Side-chain recognition between a minibinder and a Mucilaginibacter SRPBCC family protein

The target is an SRPBCC family protein from Mucilaginibacter, or possibly one domain of it: MTTFESKKVINASPEAVYGFLSDFNNHGQLMPDSVQNWSASYNEAGFTVQNTIKLSLRITERVENKAVNITAVDNPPFPVQLNWVLEADSDKTNVTFSITAELNMMMKLVASGPLQKLADHETESLESLMRIS

The starting design is a minibinder of 94 residues: SKYYDDLSEEDKQSVLQFAAILSFYLMSGVDDKKLKAMEKYFGKRLRAGIAYYIVKQFLKENPNISKKNREKFEKLAERFKKKDPEYAEYLENQ

Computed backbone of the complex, before any changes:
């Protein structure tokens, strides 16, 4: 198991951050421009790779104001968990986003950079979106 | 696609993994050293004509990719095509 972690202080309350993250319909705004055909419902999201293969995510656990946990489903390229952890910090929120993936040694070499960059993109996008509301 | 449906489950996973990593590199910027490692890794796991086809489909799906990155992916695709030119052409024409 390999974990890619990104942390940001978000200038919003845990309630506001959780409210945004707990609804998968909002997560399209966190996706990099390279993600295409994004679609979502409250609990599930999907996108298409190479115009032929749909990849899917499902929210598997919500801990009010504290966590949103997500699993890749329907034959992902490798087993993946996505975890948002929220901790109150006065009027702000300390957010930790984690991507945990089952990677063999060779996949660690080729995928680690991109997966870490994705994790950083997610927290940077959240910080930007919630800075002014 | 017909070629994908005929693949073993292991080979299908290799196709999915290759496509996913190409997508992630758009976010991170293309590192020549890691691109070369990816080429070596998937060159051993995918028929070269299939790898060519995946890169070309990726470029088609991502018209806004930077000129610098597009050039790198085009060179990668051409290296795969040189190894398996007839099958690469077959996949493009189906």
């Amino acid at each position: 198991m390999t974990t890619f972690e990104s942390k940001k202080v978000i200038n919003a309350s845990p309630e506001a951050v959780y409210g945004f993250l707990s609804d998968f319909n909002n997560h399209g705004q966190l996706m990099p421009d390279s993600v295409q055909n994004w679609s979502a419902s409250y609990n599930e999201a999907g996108f298409t790779v190479q115009n032929t293969i749909k990849l899917s995510l499902r929210i598997t656990e919500r801990v009010e104001n504290k966590a949103v946990n997500i699993t890749a489903v329907d034959n992902p390229p490798f087993p993946v968990q996505l975890n948002w952890v929220l901790e109150a910090d006065s009027d702000k929120t300390n957010v930790t986003f984690s991507i945990t993936a089952e990677l063999n040694m060779m996949m660690k070499l080729v995928a680690s950079g991109p997966l870490q960059k994705l994790a950083d993109h997610e927290t940077e996008s959240l910080e930007s979106l919630m800075r002014i509301s | 696609s017909k070629y994908y449906d005929d693949l073993s489950e292991e080979d299908k996973q290799s196709v999915l993994q290759f496509a996913a990593i190409l997508s992630f590199y758009l976010m991170s910027g293309v590192d020549d050293k890691k691109l070369k490692a990816m080429e070596k890794y998937f060159g051993k796991r995918l028929r070269a004509g299939i790898a060519y086809y995946i890169v070309k489909q990726f470029l088609k799906e991502n018209p806004n990719i930077s000129k610098k990155n597009r050039e790198k992916f085009e060179k990668l695709a051409e290296r795969f095509k040189k190894k398996d030119p007839e099958y690469a052409e077959y996949l493009e024409n189906q």

The site includes target strand residue I53, loops carrying S34, Q50, N51, P77 and N104, and a largely nonpolar helical stretch containing M106, M107, V110, A111 and P114. In the starting design, binder helix 2 supplies most of the interface, from Q13 to S28. Helix 3 sets M38 and Y41 against the target's helical stretch, while helix 4 reaches target Q50 and N51.

All structures and binding effects described here are computed, and it would take experiments to confirm them. Each mutant is made from the current lead, initially the starting design, and compared with it. Edits always refer to binder residues.

1. L16F is computed to be unfavorable. Binder L16, in helix 2, rests against target I53 and P77, whereas the mutant has no reliably predicted bound arrangement. The aromatic ring may be too bulky or rigid for a space that accommodates leucine. The edit is dropped.

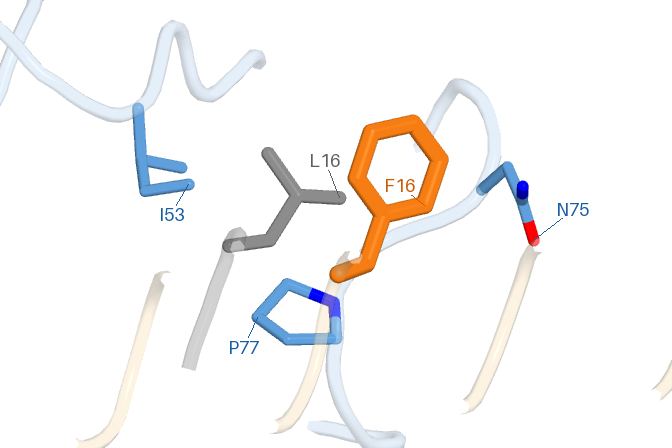
L16F beside target I53, N75 and P77, with the old side chain in gray, the new one in orange and target residues in blue. These views use one predicted model apiece and draw its polar contacts as dashes; the text counts only contacts that most of the models share.

2. L16F+Q17L+N62T is far less likely to bind, by the model, and is discarded. Binder Q17 hydrogen-bonds to the backbone of target P77, which a leucine side chain cannot do, while loop residue N62 only grazes target S34 and Q36. The mutant's contacts are too uncertain to read. It fares worse than L16F alone, but the added edits cannot be separated here.

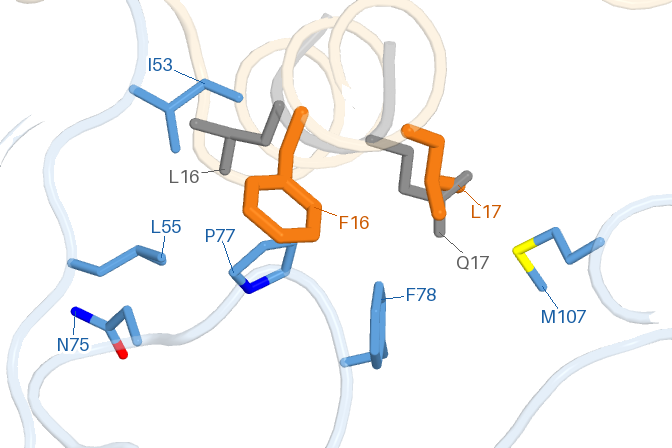
L16F and Q17L with target I53, L55, N75, P77, F78 and M107.

3. S14N+M27E+Y41F leaves predicted binding about unchanged. Binder position 14 makes no lasting contact in either form. M27E trades packing against target P32, L118 and H121 for hydrogen bonds to S34 and Q50 and contact with P114. Y41F keeps target M106 but loses M107 and the hydrogen bond to N104, which now bonds to binder Q17. Gains and losses may cancel, and the current lead stands.

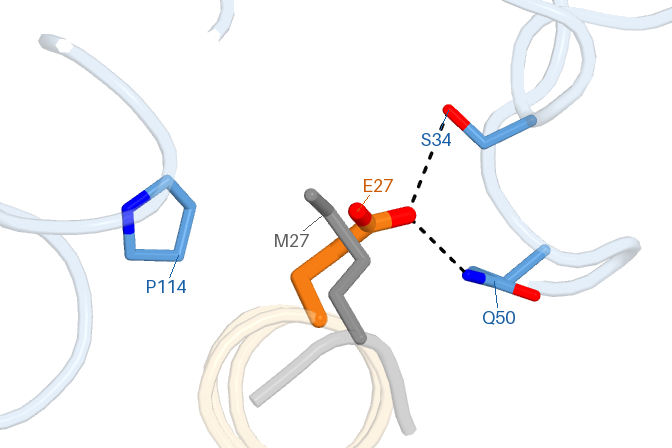
M27E with target S34, Q50 and P114, the old binder overlaid on the new pose.

4. N62T is computed to be roughly neutral and is not kept. This binder loop position exchanges a faint contact with target S34 and Q36 for an equally faint one with Q50. The result points toward Q17L as the added burden in mutant 2, although edits can behave differently together.

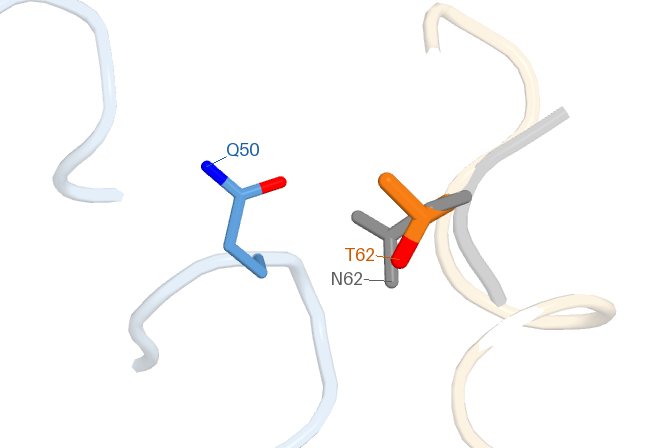
N62T near target Q50, the old binder overlaid on the new pose.

5. With S28Q, the design is about as likely to bind as before, by the model. Binder S28 lies against target K117, while glutamine hydrogen-bonds to the backbone of V110 and touches P114. Several neighbors gain packing, but binder F24 loses target L115. The new bond brings no net advantage, and serine stays.

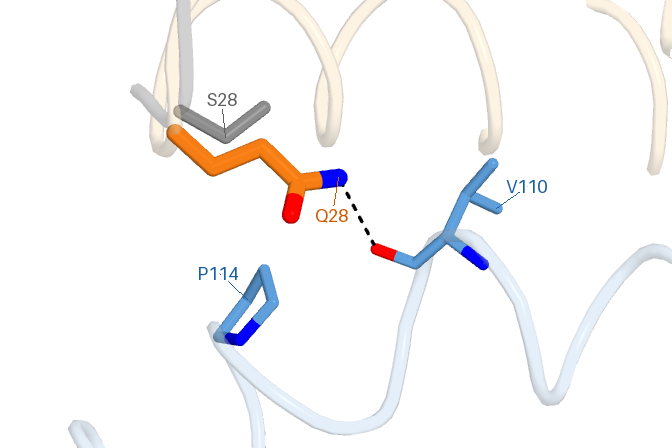
S28Q with target V110 and P114, the old binder overlaid on the new pose.

6. A37L+Q57E makes little computed difference. Binder position 37, in helix 3, remains marginal even as leucine, skimming target M106 and L109 instead of L109 and V110. Q57E gives up a slight contact with target Q50. Both positions seem too peripheral for these edits to matter, and neither edit is retained.

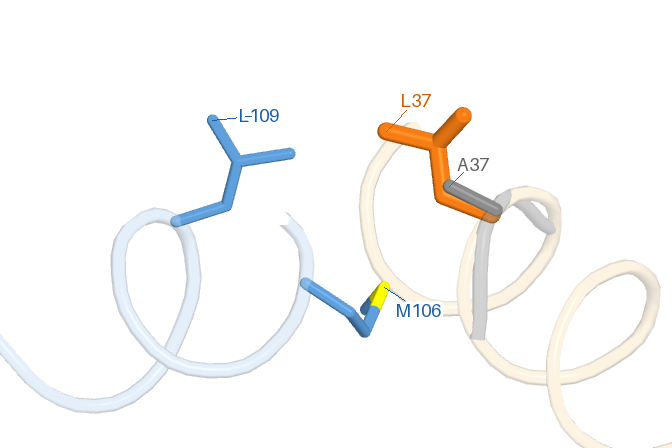
A37L near target M106 and L109, the old binder overlaid on the new pose.

7. Y41I makes the design less likely to bind, by the model, so tyrosine stays. Binder Y41 hydrogen-bonds to target N104 and lies against M106 and M107; with isoleucine, the complex cannot be placed reliably. Since phenylalanine is tolerated within mutant 3, the reach and flat face of the ring may matter more than its hydroxyl.

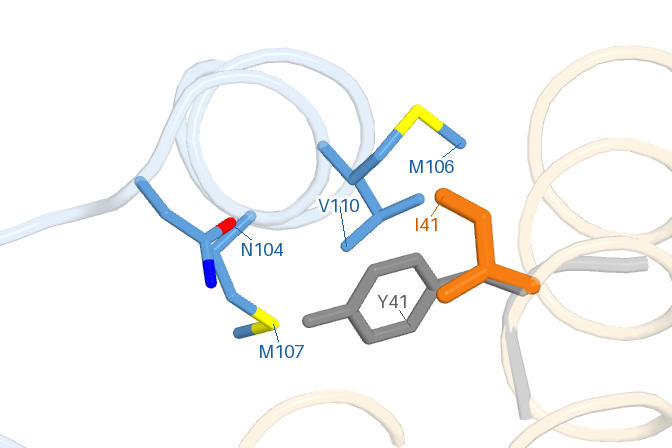
Y41I with target N104, M106, M107 and V110, the mutant overlaid on the earlier pose.

8. Q13R+I21M+F24Y is computed to be strongly unfavorable and is dropped. In the current lead, Q13 bonds to the backbone of target P76 and P77, I21 meets target M107 and A111, and F24 meets target P114, L115 and L118. No dependable complex emerges for the mutant. Longer side chains could crowd this face of helix 2, but no single edit can be blamed.

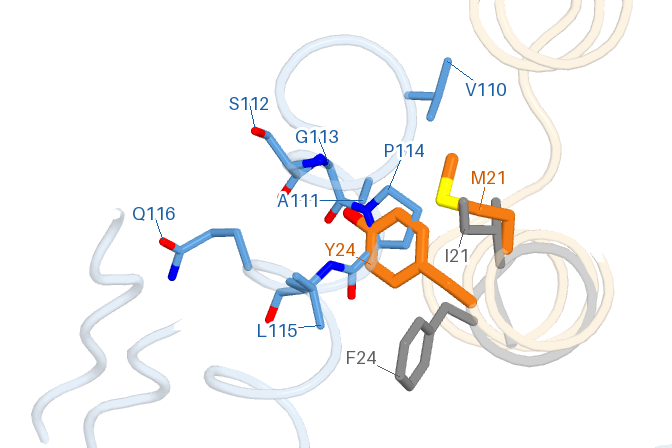
F24Y and I21M with target V110 through Q116, the mutant overlaid on the earlier pose.

9. For A20M+F24E+N62Q, binding is much less likely by the model. The edits enlarge binder A20, which sits against target P77, put a carboxylate where F24 faces nonpolar residues, and lengthen a loop side chain. Crowding and charge burial are both plausible costs, but the bound geometry is too uncertain to distinguish them. The current lead is unchanged.

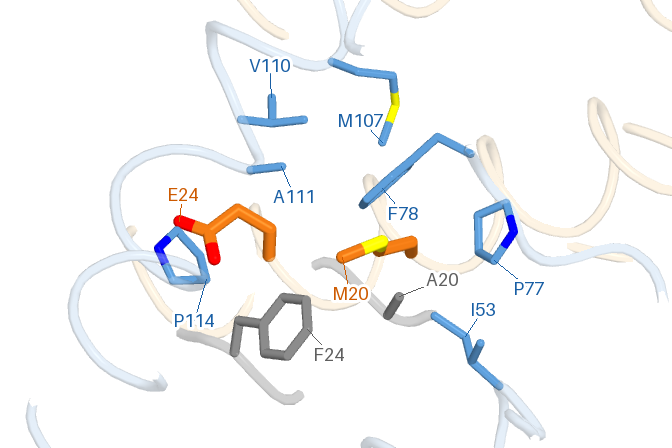
A20M and F24E with target I53, P77, F78, M107, V110, A111 and P114.

10. I21A is computed to be strongly favorable. Binder I21 presses against target M107 and A111, whereas alanine only brushes M107 and V110. The gains appear elsewhere: binder Q17 bonds to target N104, binder F24 reaches target M107, and binder M27 meets target S34. The branched side chain probably keeps helix 2 from settling, so removing it lets the neighbors fit. This mutant becomes the current lead.

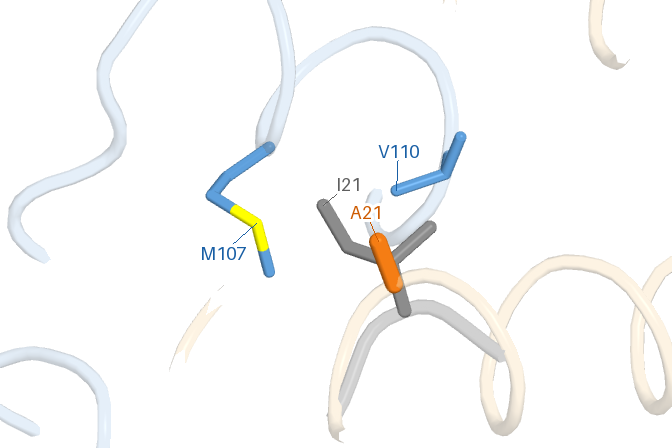
I21A with target M107 and V110, the old binder overlaid on the new pose.

11. Q17H lowers the modelled likelihood of binding and is not kept. Histidine preserves the hydrogen bond to the backbone of target P77 but loses glutamine's bond to N104 and its contact with M107. The stiff, polar ring may fit this space poorly, offering nothing in exchange for the lost contacts.

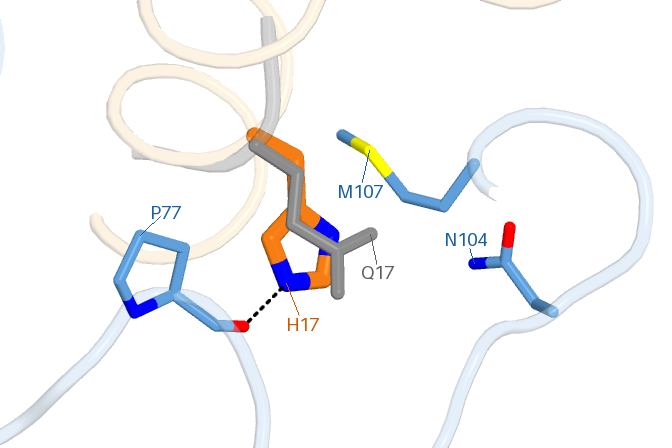
Q17H with target P77, N104 and M107.

12. L16R+A20F+M27S is far less likely to bind, by the model, and is discarded. Binder R16 leaves target P77 to bond with the backbone of N75, and binder F20 adds target F78 to alanine's contacts. Binder S27 gives up nearly all of methionine's packing, and F24 loses target F78, M107 and L115. The new ring may displace binder F24, though the edits are not separated.

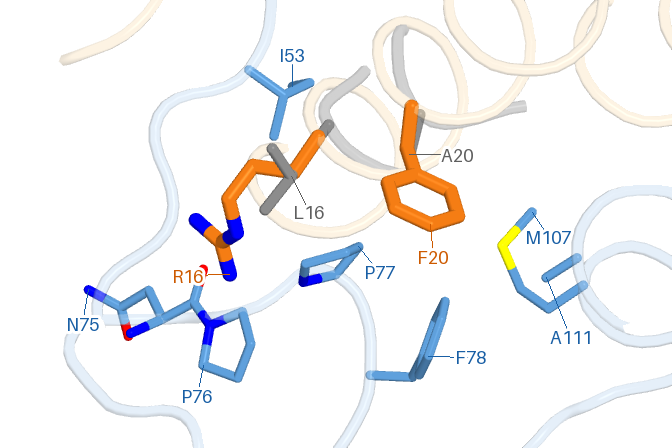
A20F and L16R with target I53, N75 through F78, M107 and A111.

13. F24D is computed to be highly unfavorable. In the current lead, F24 nestles among target F78, M107, V110, A111, P114 and L115; the mutant yields no trustworthy complex. Aspartate probably both underfills this hydrophobic pocket and pays heavily to shed its water. Phenylalanine stays.

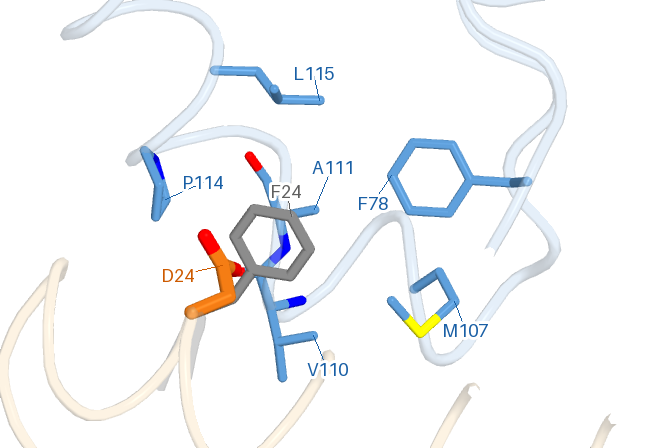
F24D with target F78, M107, V110, A111, P114 and L115, the mutant overlaid on the earlier pose.

14. F24L+M38A makes binding less likely, by the model, and is dropped. Binder L24 retains target V110, A111 and P114 but no longer reaches F78, M107 or L115. In helix 3, M38A keeps target M106 and loses V110. Incomplete filling of the pocket is a reasonable explanation, although either edit could contribute.

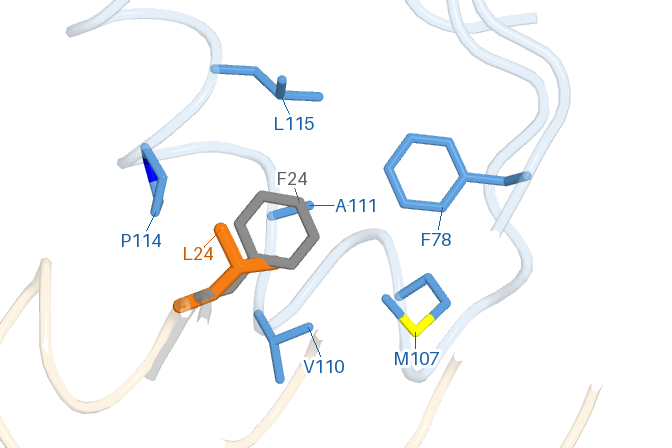
F24L with target F78, M107, V110, A111, P114 and L115.

15. Q17Y is computed to be about neutral. Tyrosine gives up the bond to the backbone of target P77, keeps a bond to N104, and spreads its ring across F78, M106 and M107. This wider packing may provide the compensation that histidine lacks. The current lead keeps glutamine.

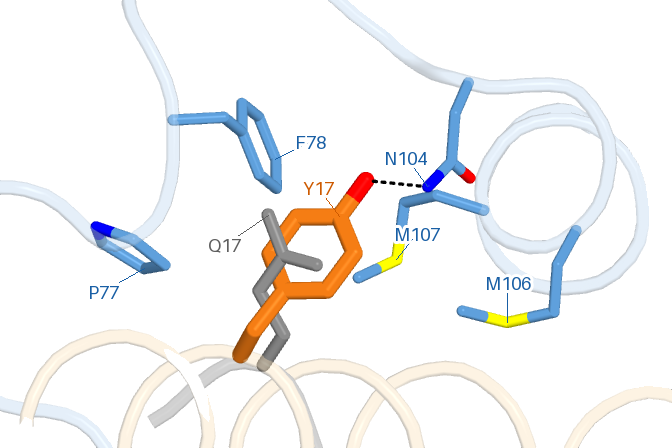
Q17Y with target P77, F78, N104, M106 and M107.

16. Q17V+E61T leaves the modelled likelihood of binding much the same and is not adopted. Valine loses glutamine's hydrogen bonds but rests on target P77, while binder A21 gains contact with target M106 and M107. In helix 4, binder T61 keeps its backbone bond to target N51 but loses the packing there. Hydrogen bonds at binder position 17 thus appear replaceable, perhaps by closer nonpolar contact nearby.

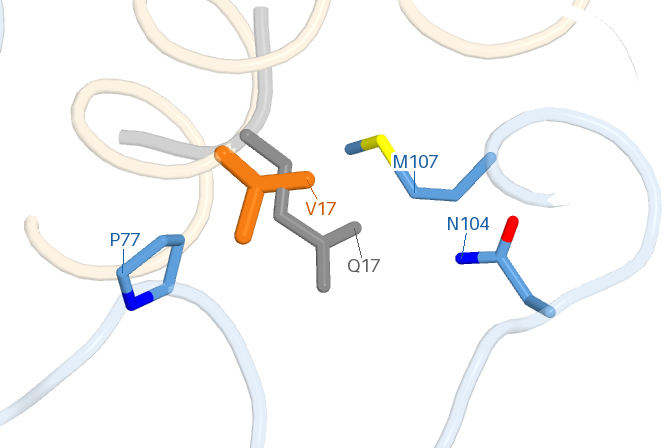
Q17V with target P77, N104 and M107.

17. Y25L+E61N is more likely to bind, by the model, and becomes the current lead. Binder Y25 only grazes target V110, and leucine makes no persistent contact. Binder N61 keeps glutamate's interactions with target N51 and adds a hydrogen bond to that residue's backbone. An amide can donate such a bond where a carboxylate cannot, which may outweigh some packing lost elsewhere, but neither edit is tested alone.

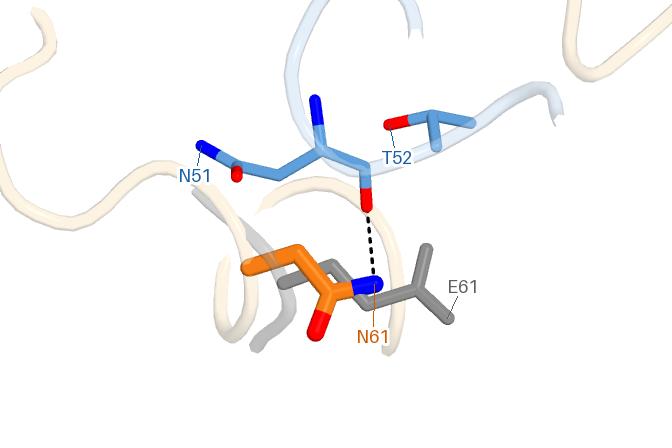
E61N with target N51 and T52.

18. S23I+S28E+M38A is computed to be favorable and is carried forward. Binder S23 touches only target Q50, whereas isoleucine covers V49, Q50, T52 and I53. Binder E28 keeps contact with target P114, adds G113 and forms a salt bridge with K117. Binder A38 still meets target M106, and binder N62 gains a hydrogen bond to target Q50. Broader packing and charge pairing plausibly explain the gain, though the credit belongs to the set.

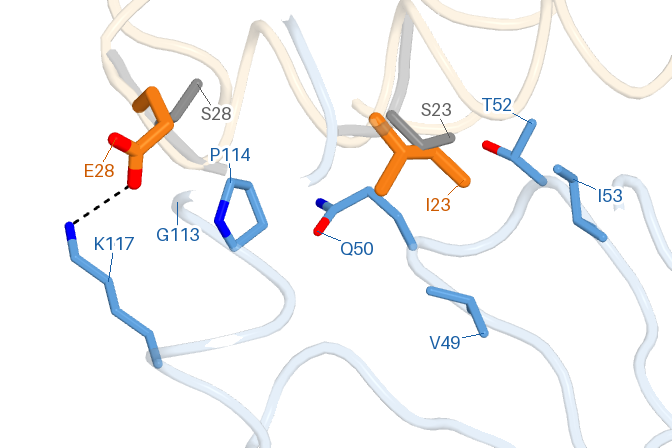
S23I and S28E with target V49, Q50, T52, I53, G113, P114 and K117.

The best design of the series is mutant 18, which carries I21A+S23I+Y25L+S28E+M38A+E61N. Its interface is predicted with confidence, and by the model it is far more likely to bind than the starting design.

Its sequence is: SKYYDDLSEEDKQSVLQFAAALIFLLMEGVDDKKLKAAEKYFGKRLRAGIAYYIVKQFLKNNPNISKKNREKFEKLAERFKKKDPEYAEYLENQ

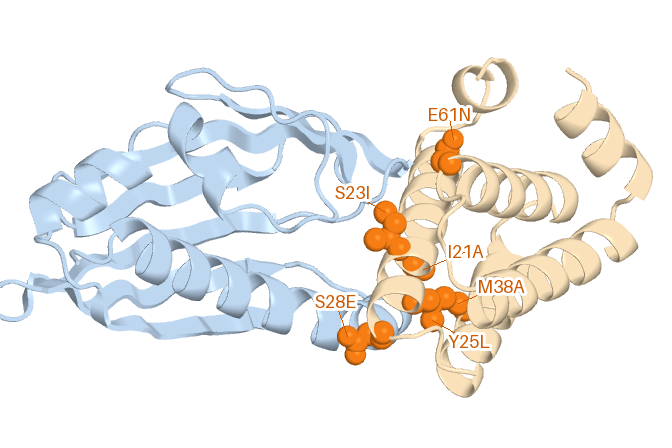
The whole final complex, with the target in pale blue, the binder in pale orange and side chains that differ from the start as orange spheres.

Against this target, the predictions favor a closely seated helix 2, with a large nonpolar ring at binder position 24 and a small residue at 21. F24 fills the pocket around target F78, M107 and P114, and alanine at 21 gives the clearest gain from a single edit. Binder L16 is preferred to phenylalanine. Glutamines at 13 and 17 bond to the target backbone around P77, although 17 also accepts tyrosine and, alongside E61T, valine. An aromatic residue at binder position 41 suits the surface at target M106.

Around this core, the predictions favor a branched hydrophobic residue at binder position 23 against the target strands, an acid at 28 near target K117, and an amide at 61 beside target N51, all on the evidence of combined edits. They disfavor an acid at binder position 24, isoleucine at 21 or 41, and histidine at 17. Leucine or tyrosine at 24 and bulky residues at 20 appear only in unfavorable combinations, so they too are best avoided, with less certainty.